# Designing an antibody Fv against a bacterial reactive intermediate/imine deaminase

The target is a bacterial reactive intermediate/imine deaminase: MKFLRTSSTFPFSAAVIHSGRTMEAVLTGIPPGGNAPVAGGADAEMREIFRQYDELLKQAGVDRTAVVSVRLYLQEVVRDIAKVNQVYREYFDNHPPNRRAYGVDLQTGMLVEAAIVAELP

The starting Fv, numbered sequentially along each chain: VH: QVQLVQSGAEVKKPGASVKVSCKASGYTDGVIQISWVRQAPGQGIEWMGWILPDIGRTNYAQKVQGRVTMTTDRSTSTAYMDLRSLRSDDTAVYYCARSYREVDDDGTILNDFDVWGQGTTVTVSS VL: DVVMTQSPLSLPVTLGQPASISCRSSQSLVNSSGVTNLNWFQQRPGQSPRRLIYKVSNRDSGVPDRFSGSGSGTDFTLKISRVEAEDVGFYYCMQKLNGTSTFGGGTKVEIK

All structures are computed, and each mutation's effect is inferred from the predicted interface rather than measured.

## CDR-H2 and the CDR-H3 loop

Problem 1. What happens when CDR-H2 receives VH p.Leu52Ser, p.Arg57His and p.Asn59Leu?

Solution. Binding is predicted to weaken greatly, so the starting Fv remains the working design. VH Leu52 originally rests against target Val104, VH Arg57 forms a salt bridge with target Glu113, and VH Asn59 grazes target Gln107. The mutant cannot be placed reliably. Losing both a nonpolar contact and a charge pair is a plausible cause.

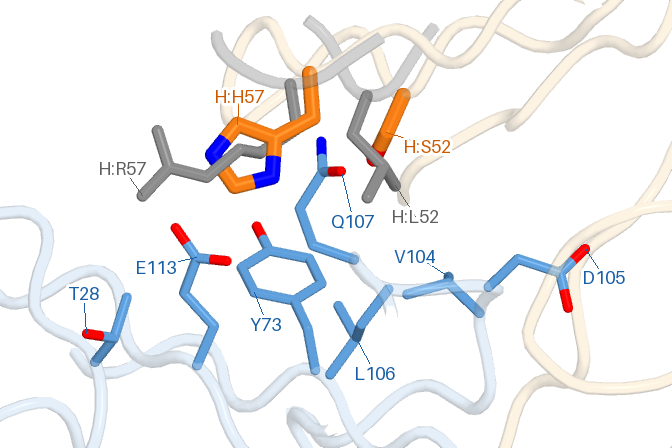
VH p.Arg57His and p.Leu52Ser, with old side chains gray and new ones orange, near target Val104 and Glu113 in blue. Dashes in these pictures mark polar contacts in a single prediction; the text follows the consensus of the predictions, so the two can differ.

Problem 2. How do VH p.Asp54Glu in CDR-H2 and p.Asp112Leu in CDR-H3 fare?

Solution. The pair is computed to be favorable and enters the working design. VH Asp54 hydrogen-bonds to target Tyr73, whereas the longer glutamate only skims target Val26, Arg71 and Tyr73. VH position 112 has no lasting contact either way. The gain may arise indirectly, since VH Asp105 acquires a salt bridge to target Arg99 and a backbone hydrogen bond to target Asn85.

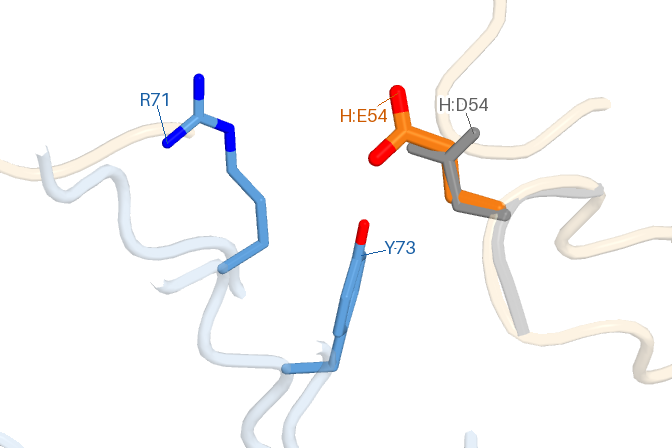
VH p.Asp54Glu beside target Arg71 and Tyr73.

Problem 3. What follows from VH p.Asp105Met in CDR-H3 with VL p.Asn98Met in CDR-L3?

Solution. Predicted binding is essentially unchanged, and neither mutation is kept. VH Met105 trades the salt bridge for packing against target Tyr88, Arg89 and Arg99. VL Met98 retains the backbone hydrogen bond to target Thr108 and adds packing there. The extra nonpolar contact may offset the lost charge pair.

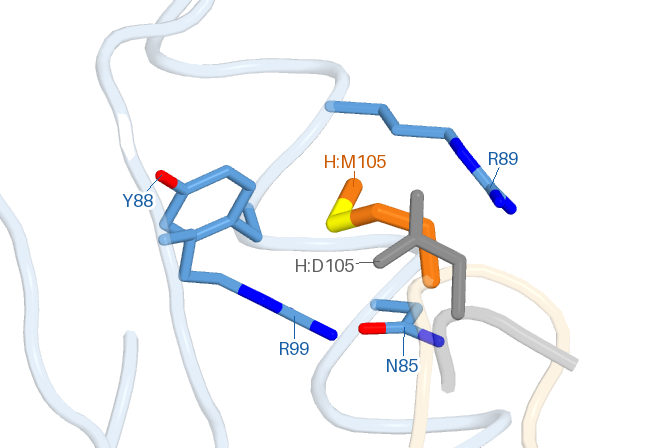
VH p.Asp105Met among target Asn85, Tyr88, Arg89 and Arg99.

Problem 4. What is the effect of VH p.Ile32Ala, p.Gln33Leu, p.Ile55Leu and p.Asp105Glu, spread over all three VH CDRs?

Solution. This step is computed to be highly unfavorable and is discarded. Beforehand, VH Ile32 lies against target Tyr102, VH Gln33 hydrogen-bonds to the backbone of target Asp105, and VH Ile55 fits among target Val26, Tyr73 and Glu113. Alanine offers less surface, and a leucine side chain cannot hydrogen-bond, but without a dependable mutant complex the cause stays uncertain.

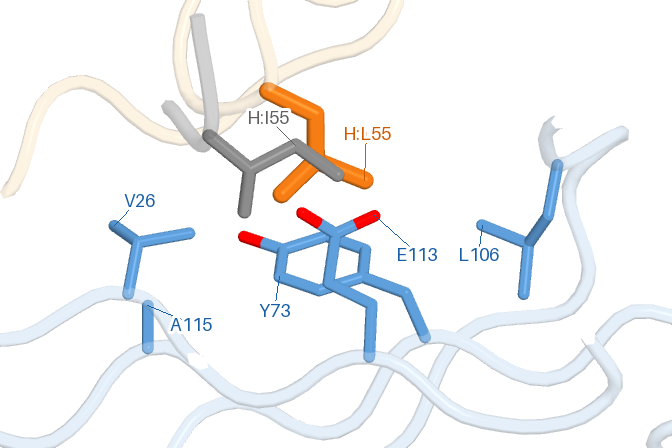
VH p.Ile55Leu near target Val26, Tyr73 and Glu113.

## Around target Tyr102 and Tyr73

Problem 5. How does the design respond to VH p.Tyr100Leu and p.Arg101Leu in CDR-H3?

Solution. The leucines are predicted to weaken binding sharply and are not adopted. VH Leu100 meets target Tyr102 as the tyrosine does, while VH Leu101 keeps the main-chain hydrogen bond with target Gly103 and reaches target Val77. Packing disappears between VH Leu52 and target Tyr73, and between VH Val103 and target Ala101. These modest differences hardly explain so large a drop.

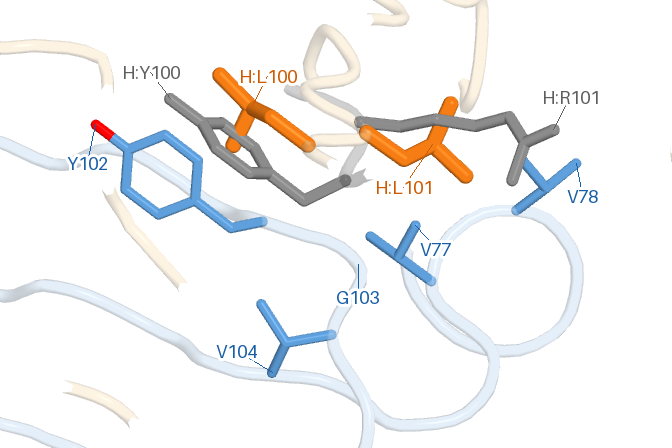
VH p.Arg101Leu and p.Tyr100Leu with target Val77, Tyr102 and Gly103.

Problem 6. What about VH p.Arg101His together with VL p.Asn98Ile?

Solution. The computed effect is very unfavorable, leaving the working design as it is. VH His101 holds the main-chain bond and also presses against target Gly103. VL Ile98, however, loses the backbone bond to target Thr108, and VH Asp105 loses its own to target Asn85. Those losses may outweigh the added packing.

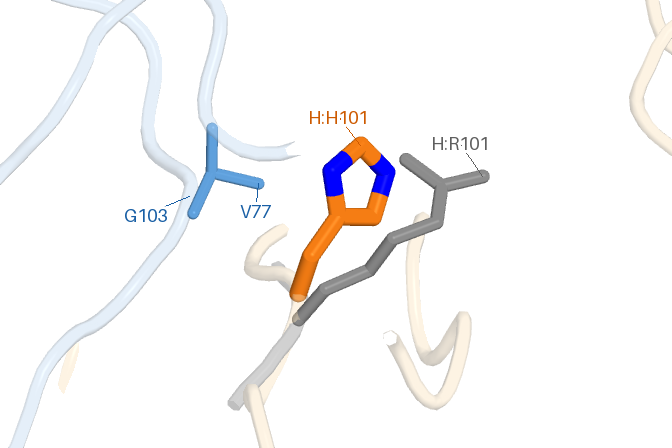
VH p.Arg101His beside target Val77 and Gly103.

Problem 7. What do VH p.Leu52Val, p.Glu54Phe and p.Arg57Lys do in CDR-H2?

Solution. They are predicted to weaken binding and are dropped. VH Phe54 settles against target Tyr73, but the shorter VH Val52 loses that ring and keeps only target Val104. VH Lys57 is still positive, yet the salt bridge to target Glu113 is gone, suggesting that arginine's reach and broad guanidinium group matter.

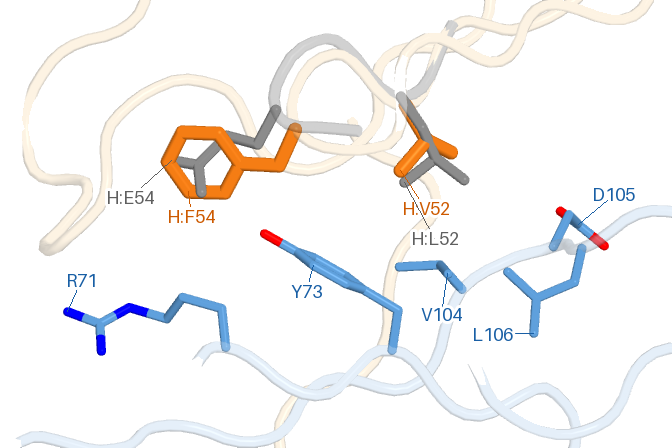
VH p.Leu52Val and p.Glu54Phe near target Arg71, Tyr73 and Val104.

Problem 8. How do VH p.Asp29Ala in CDR-H1, VH p.Glu102Asp in CDR-H3 and VL p.Asn98Phe affect the complex?

Solution. The combination is computed to be unfavorable and is set aside. VH Asp29 and Glu102 both form salt bridges with target Arg100, and neither neutral alanine nor the shorter aspartate maintains contact. The bridge from VH Asp105 to target Arg99 also goes. VL Phe98 preserves the backbone bond to target Thr108, so lost charge pairing is the likelier explanation.

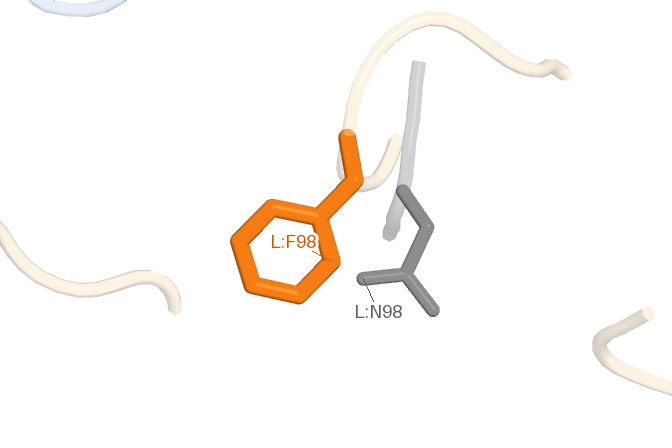
VL p.Asn98Phe, with the old binder overlaid on the new pose and no target residue close enough to draw.

Problem 9. What results from VH p.Tyr100Leu, p.Arg101Val and p.Asp114Met, all in CDR-H3?

Solution. This step is predicted to strengthen binding, and all three mutations are carried forward. VH Leu100 still meets target Tyr102, and VH Val101 adds packing against target Gly103 to the main-chain bond. VH position 114 makes no persistent contact before or after. Step 5 also contains VH Leu100, so the difference lies with VH Val101, Met114 or both. Valine's preference for extended backbones may suit pairing with this target strand.

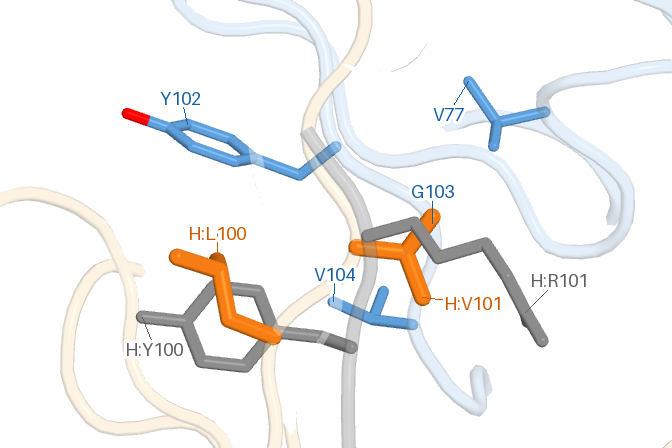
VH p.Arg101Val and p.Tyr100Leu with target Val77, Tyr102 and Gly103.

## Target Glu113, Asp105 and their surroundings

Problem 10. What happens with VH p.Ile55Glu, p.Arg57Leu and p.Asn59Phe in CDR-H2?

Solution. Much weaker binding is predicted, and the working design stands. VH Glu55 hydrogen-bonds to target Tyr73 but gives up isoleucine's contact with target Glu113, while VH Leu57 cannot form the salt bridge. VH Phe59 leans on target Gln107, which loses its bond to the VH Thr58 backbone. Adding an acid and removing a base near a target glutamate is probably costly.

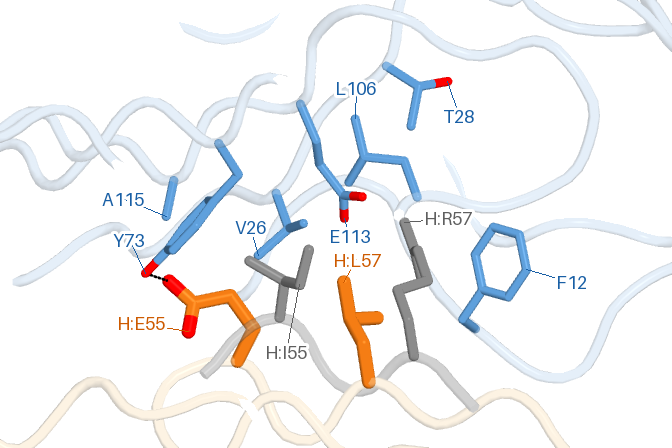
VH p.Ile55Glu and p.Arg57Leu near target Val26, Tyr73 and Glu113.

Problem 11. How do VH p.Trp50Met, p.Leu52Phe and p.Arg57Ser fare alongside VL p.Lys96Leu in CDR-L3?

Solution. They are computed to be strongly unfavorable, and none is retained. In the working design, VH Trp50 covers target Asp105 and Leu106, with VH Leu52 against target Val104. VH Arg57 and VL Lys96 pair with target Glu113 and Asp105, respectively. No trustworthy arrangement emerges for the mutant, perhaps because both positive charges and the broad indole ring vanish together.

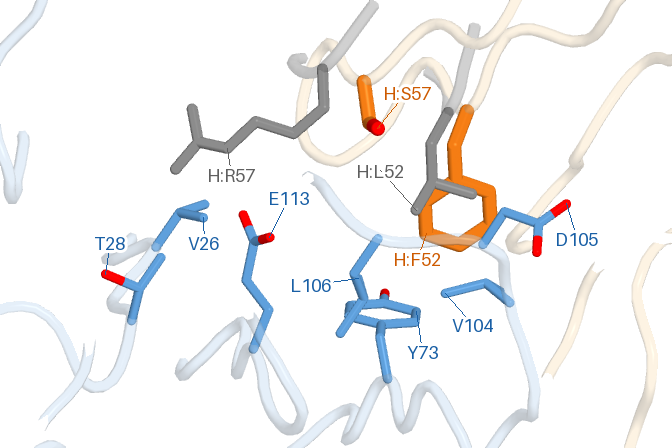
VH p.Leu52Phe and p.Arg57Ser near target Tyr73, Val104 and Glu113.

Problem 12. What is the effect of VH p.Gln33Leu in CDR-H1, VH p.Val103Thr in CDR-H3 and VL p.Gly99Leu in CDR-L3?

Solution. Predicted binding weakens severely, so the step is rejected. The mutant's placement is uncertain, leaving only the old contacts as clues. Leucine cannot reproduce the hydrogen bond from VH Gln33 to target Asp105. Threonine brings a hydroxyl to where VH Val103 nestles among nonpolar target Val77, Ile81 and Ala101. VL Gly99 brushes target Leu106 and Thr108, where a side chain might be crowded.

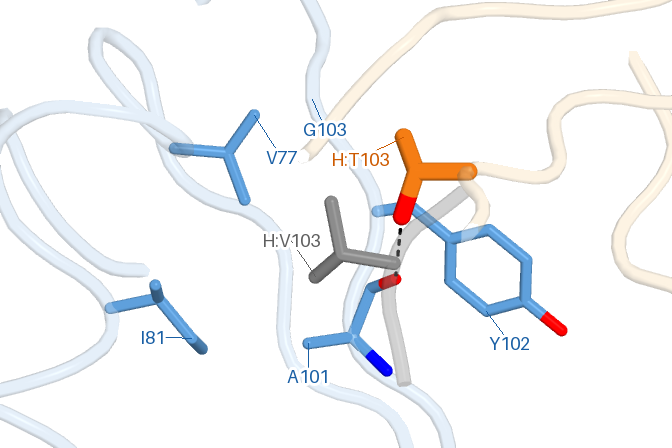
VH p.Val103Thr among target Val77, Ile81 and Ala101.

## Target Glu76 and the adjoining helix

Problem 13. What follows from VH p.Asp29Phe, p.Leu100Tyr and p.Val101Arg with VL p.Val35Tyr in CDR-L1?

Solution. The set is computed to be very unfavorable and is not kept. The restored VH Tyr100 and Arg101 still engage target Tyr102 and Gly103, although the arginine's packing moves to target Val77 and Val78. VH Phe29 forfeits the salt bridge to target Arg100, and bulky VL Tyr35 only skims target Glu76, where valine sits snugly. These losses may compound the partial reversal of step 9.

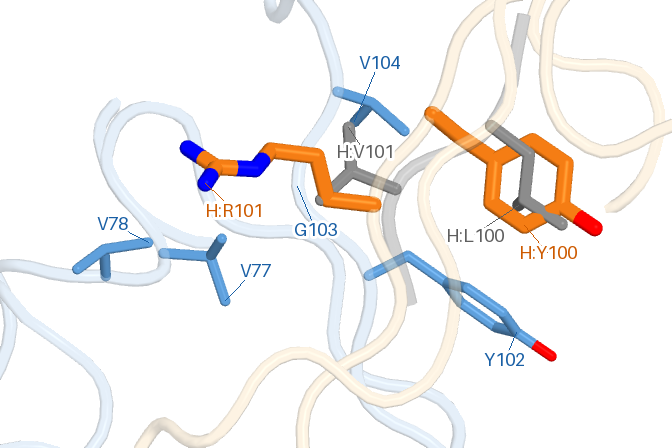
VH p.Val101Arg and p.Leu100Tyr with target Val77, Val78, Tyr102 and Gly103.

Problem 14. How does VH p.Val101Phe behave with VL p.Lys55Gly in CDR-L2 and VL p.Gly99Lys?

Solution. Together they are predicted to weaken binding greatly, and the working design is unchanged. VL Gly55 loses lysine's salt bridge to target Glu76, and VL Lys99 scarcely reaches target Leu106. The Fv shifts, with VH Phe101 lying against target Val77 and Ala101 but lacking the main-chain bond to target Gly103. VH Glu102 also parts from target Arg100. The displacement probably matters, though no single mutation can be blamed.

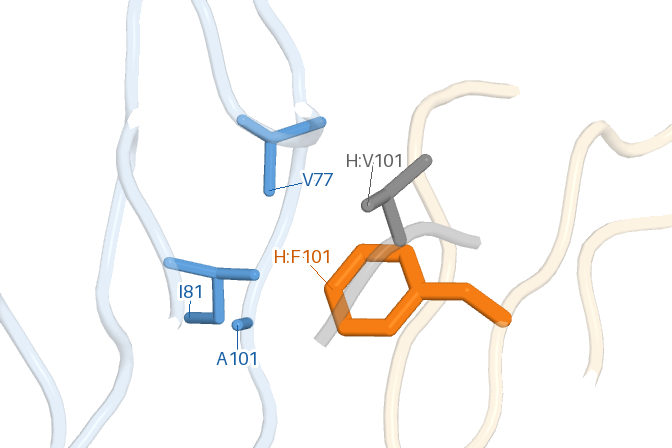
VH p.Val101Phe near target Val77, Ile81 and Ala101, with the old binder overlaid on the new pose.

Problem 15. How does VH p.Val101Phe behave with VH p.Val31Leu in CDR-H1, VH p.Phe113Lys in CDR-H3 and VL p.Asn37Asp in CDR-L1?

Solution. This combination is computed to be favorable and becomes the working design. VH Phe101 keeps valine's bond and packing with target Gly103 while extending over target Val77 and Val78, although VH Ile109 loses contact with the latter. VH positions 31 and 113 still lack stable contacts, and VL Asp37 puts a like charge near target Asp105. Covering the nonpolar helix surface with backbone pairing intact plausibly helps, but the ring's contribution is not isolated.

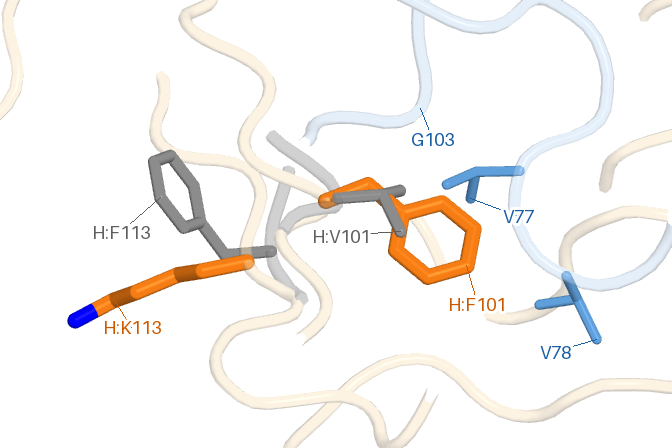
VH p.Val101Phe and p.Phe113Lys, shown with target Val77, Val78 and Gly103.

## The whole interface

The best design combines steps 2, 9 and 15 and is predicted to bind far more strongly than the starting Fv: VH: QVQLVQSGAEVKKPGASVKVSCKASGYTDGLIQISWVRQAPGQGIEWMGWILPEIGRTNYAQKVQGRVTMTTDRSTSTAYMDLRSLRSDDTAVYYCARSLFEVDDDGTILNLKMVWGQGTTVTVSS VL: DVVMTQSPLSLPVTLGQPASISCRSSQSLVNSSGVTDLNWFQQRPGQSPRRLIYKVSNRDSGVPDRFSGSGSGTDFTLKISRVEAEDVGFYYCMQKLNGTSTFGGGTKVEIK

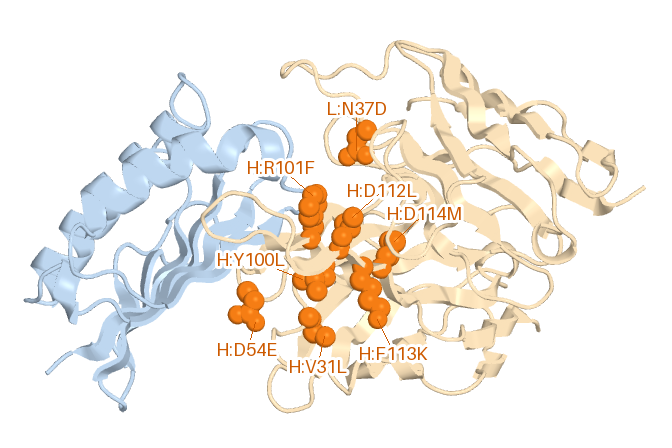
The final complex, with the target pale blue, the binder pale orange and side chains that differ from the start as orange spheres.

The predictions favor a CDR-H3 that pairs with the target's backbone, VH position 101 with target Gly103 and VH Val103 with target Ala101. Nonpolar side chains suit this region in the best design: VH Leu100 meets target Tyr102, while VH Phe101 and Val103 cover the helix around target Val77. Hydrophobicity at VH position 101 is not enough, since its outcome depends on the accompanying mutations. VH Trp50, Leu52 and Ile55 supply a second nonpolar patch.

Around these patches, the predictions favor complementary charges. Acidic VH Asp29 and Glu102 face target Arg100, VH Arg57 faces target Glu113, and VL Lys55 and Lys96 face target Glu76 and Asp105, respectively. VH position 105 appears more tolerant, accepting aspartate or methionine.

The changes to avoid are breaking those salt bridges, even by conservative swaps, replacing the hydrogen-bonding VH Gln33 with leucine, and enlarging VL Gly99. Each appears only in combinations computed to be unfavorable, so its individual cost remains an inference.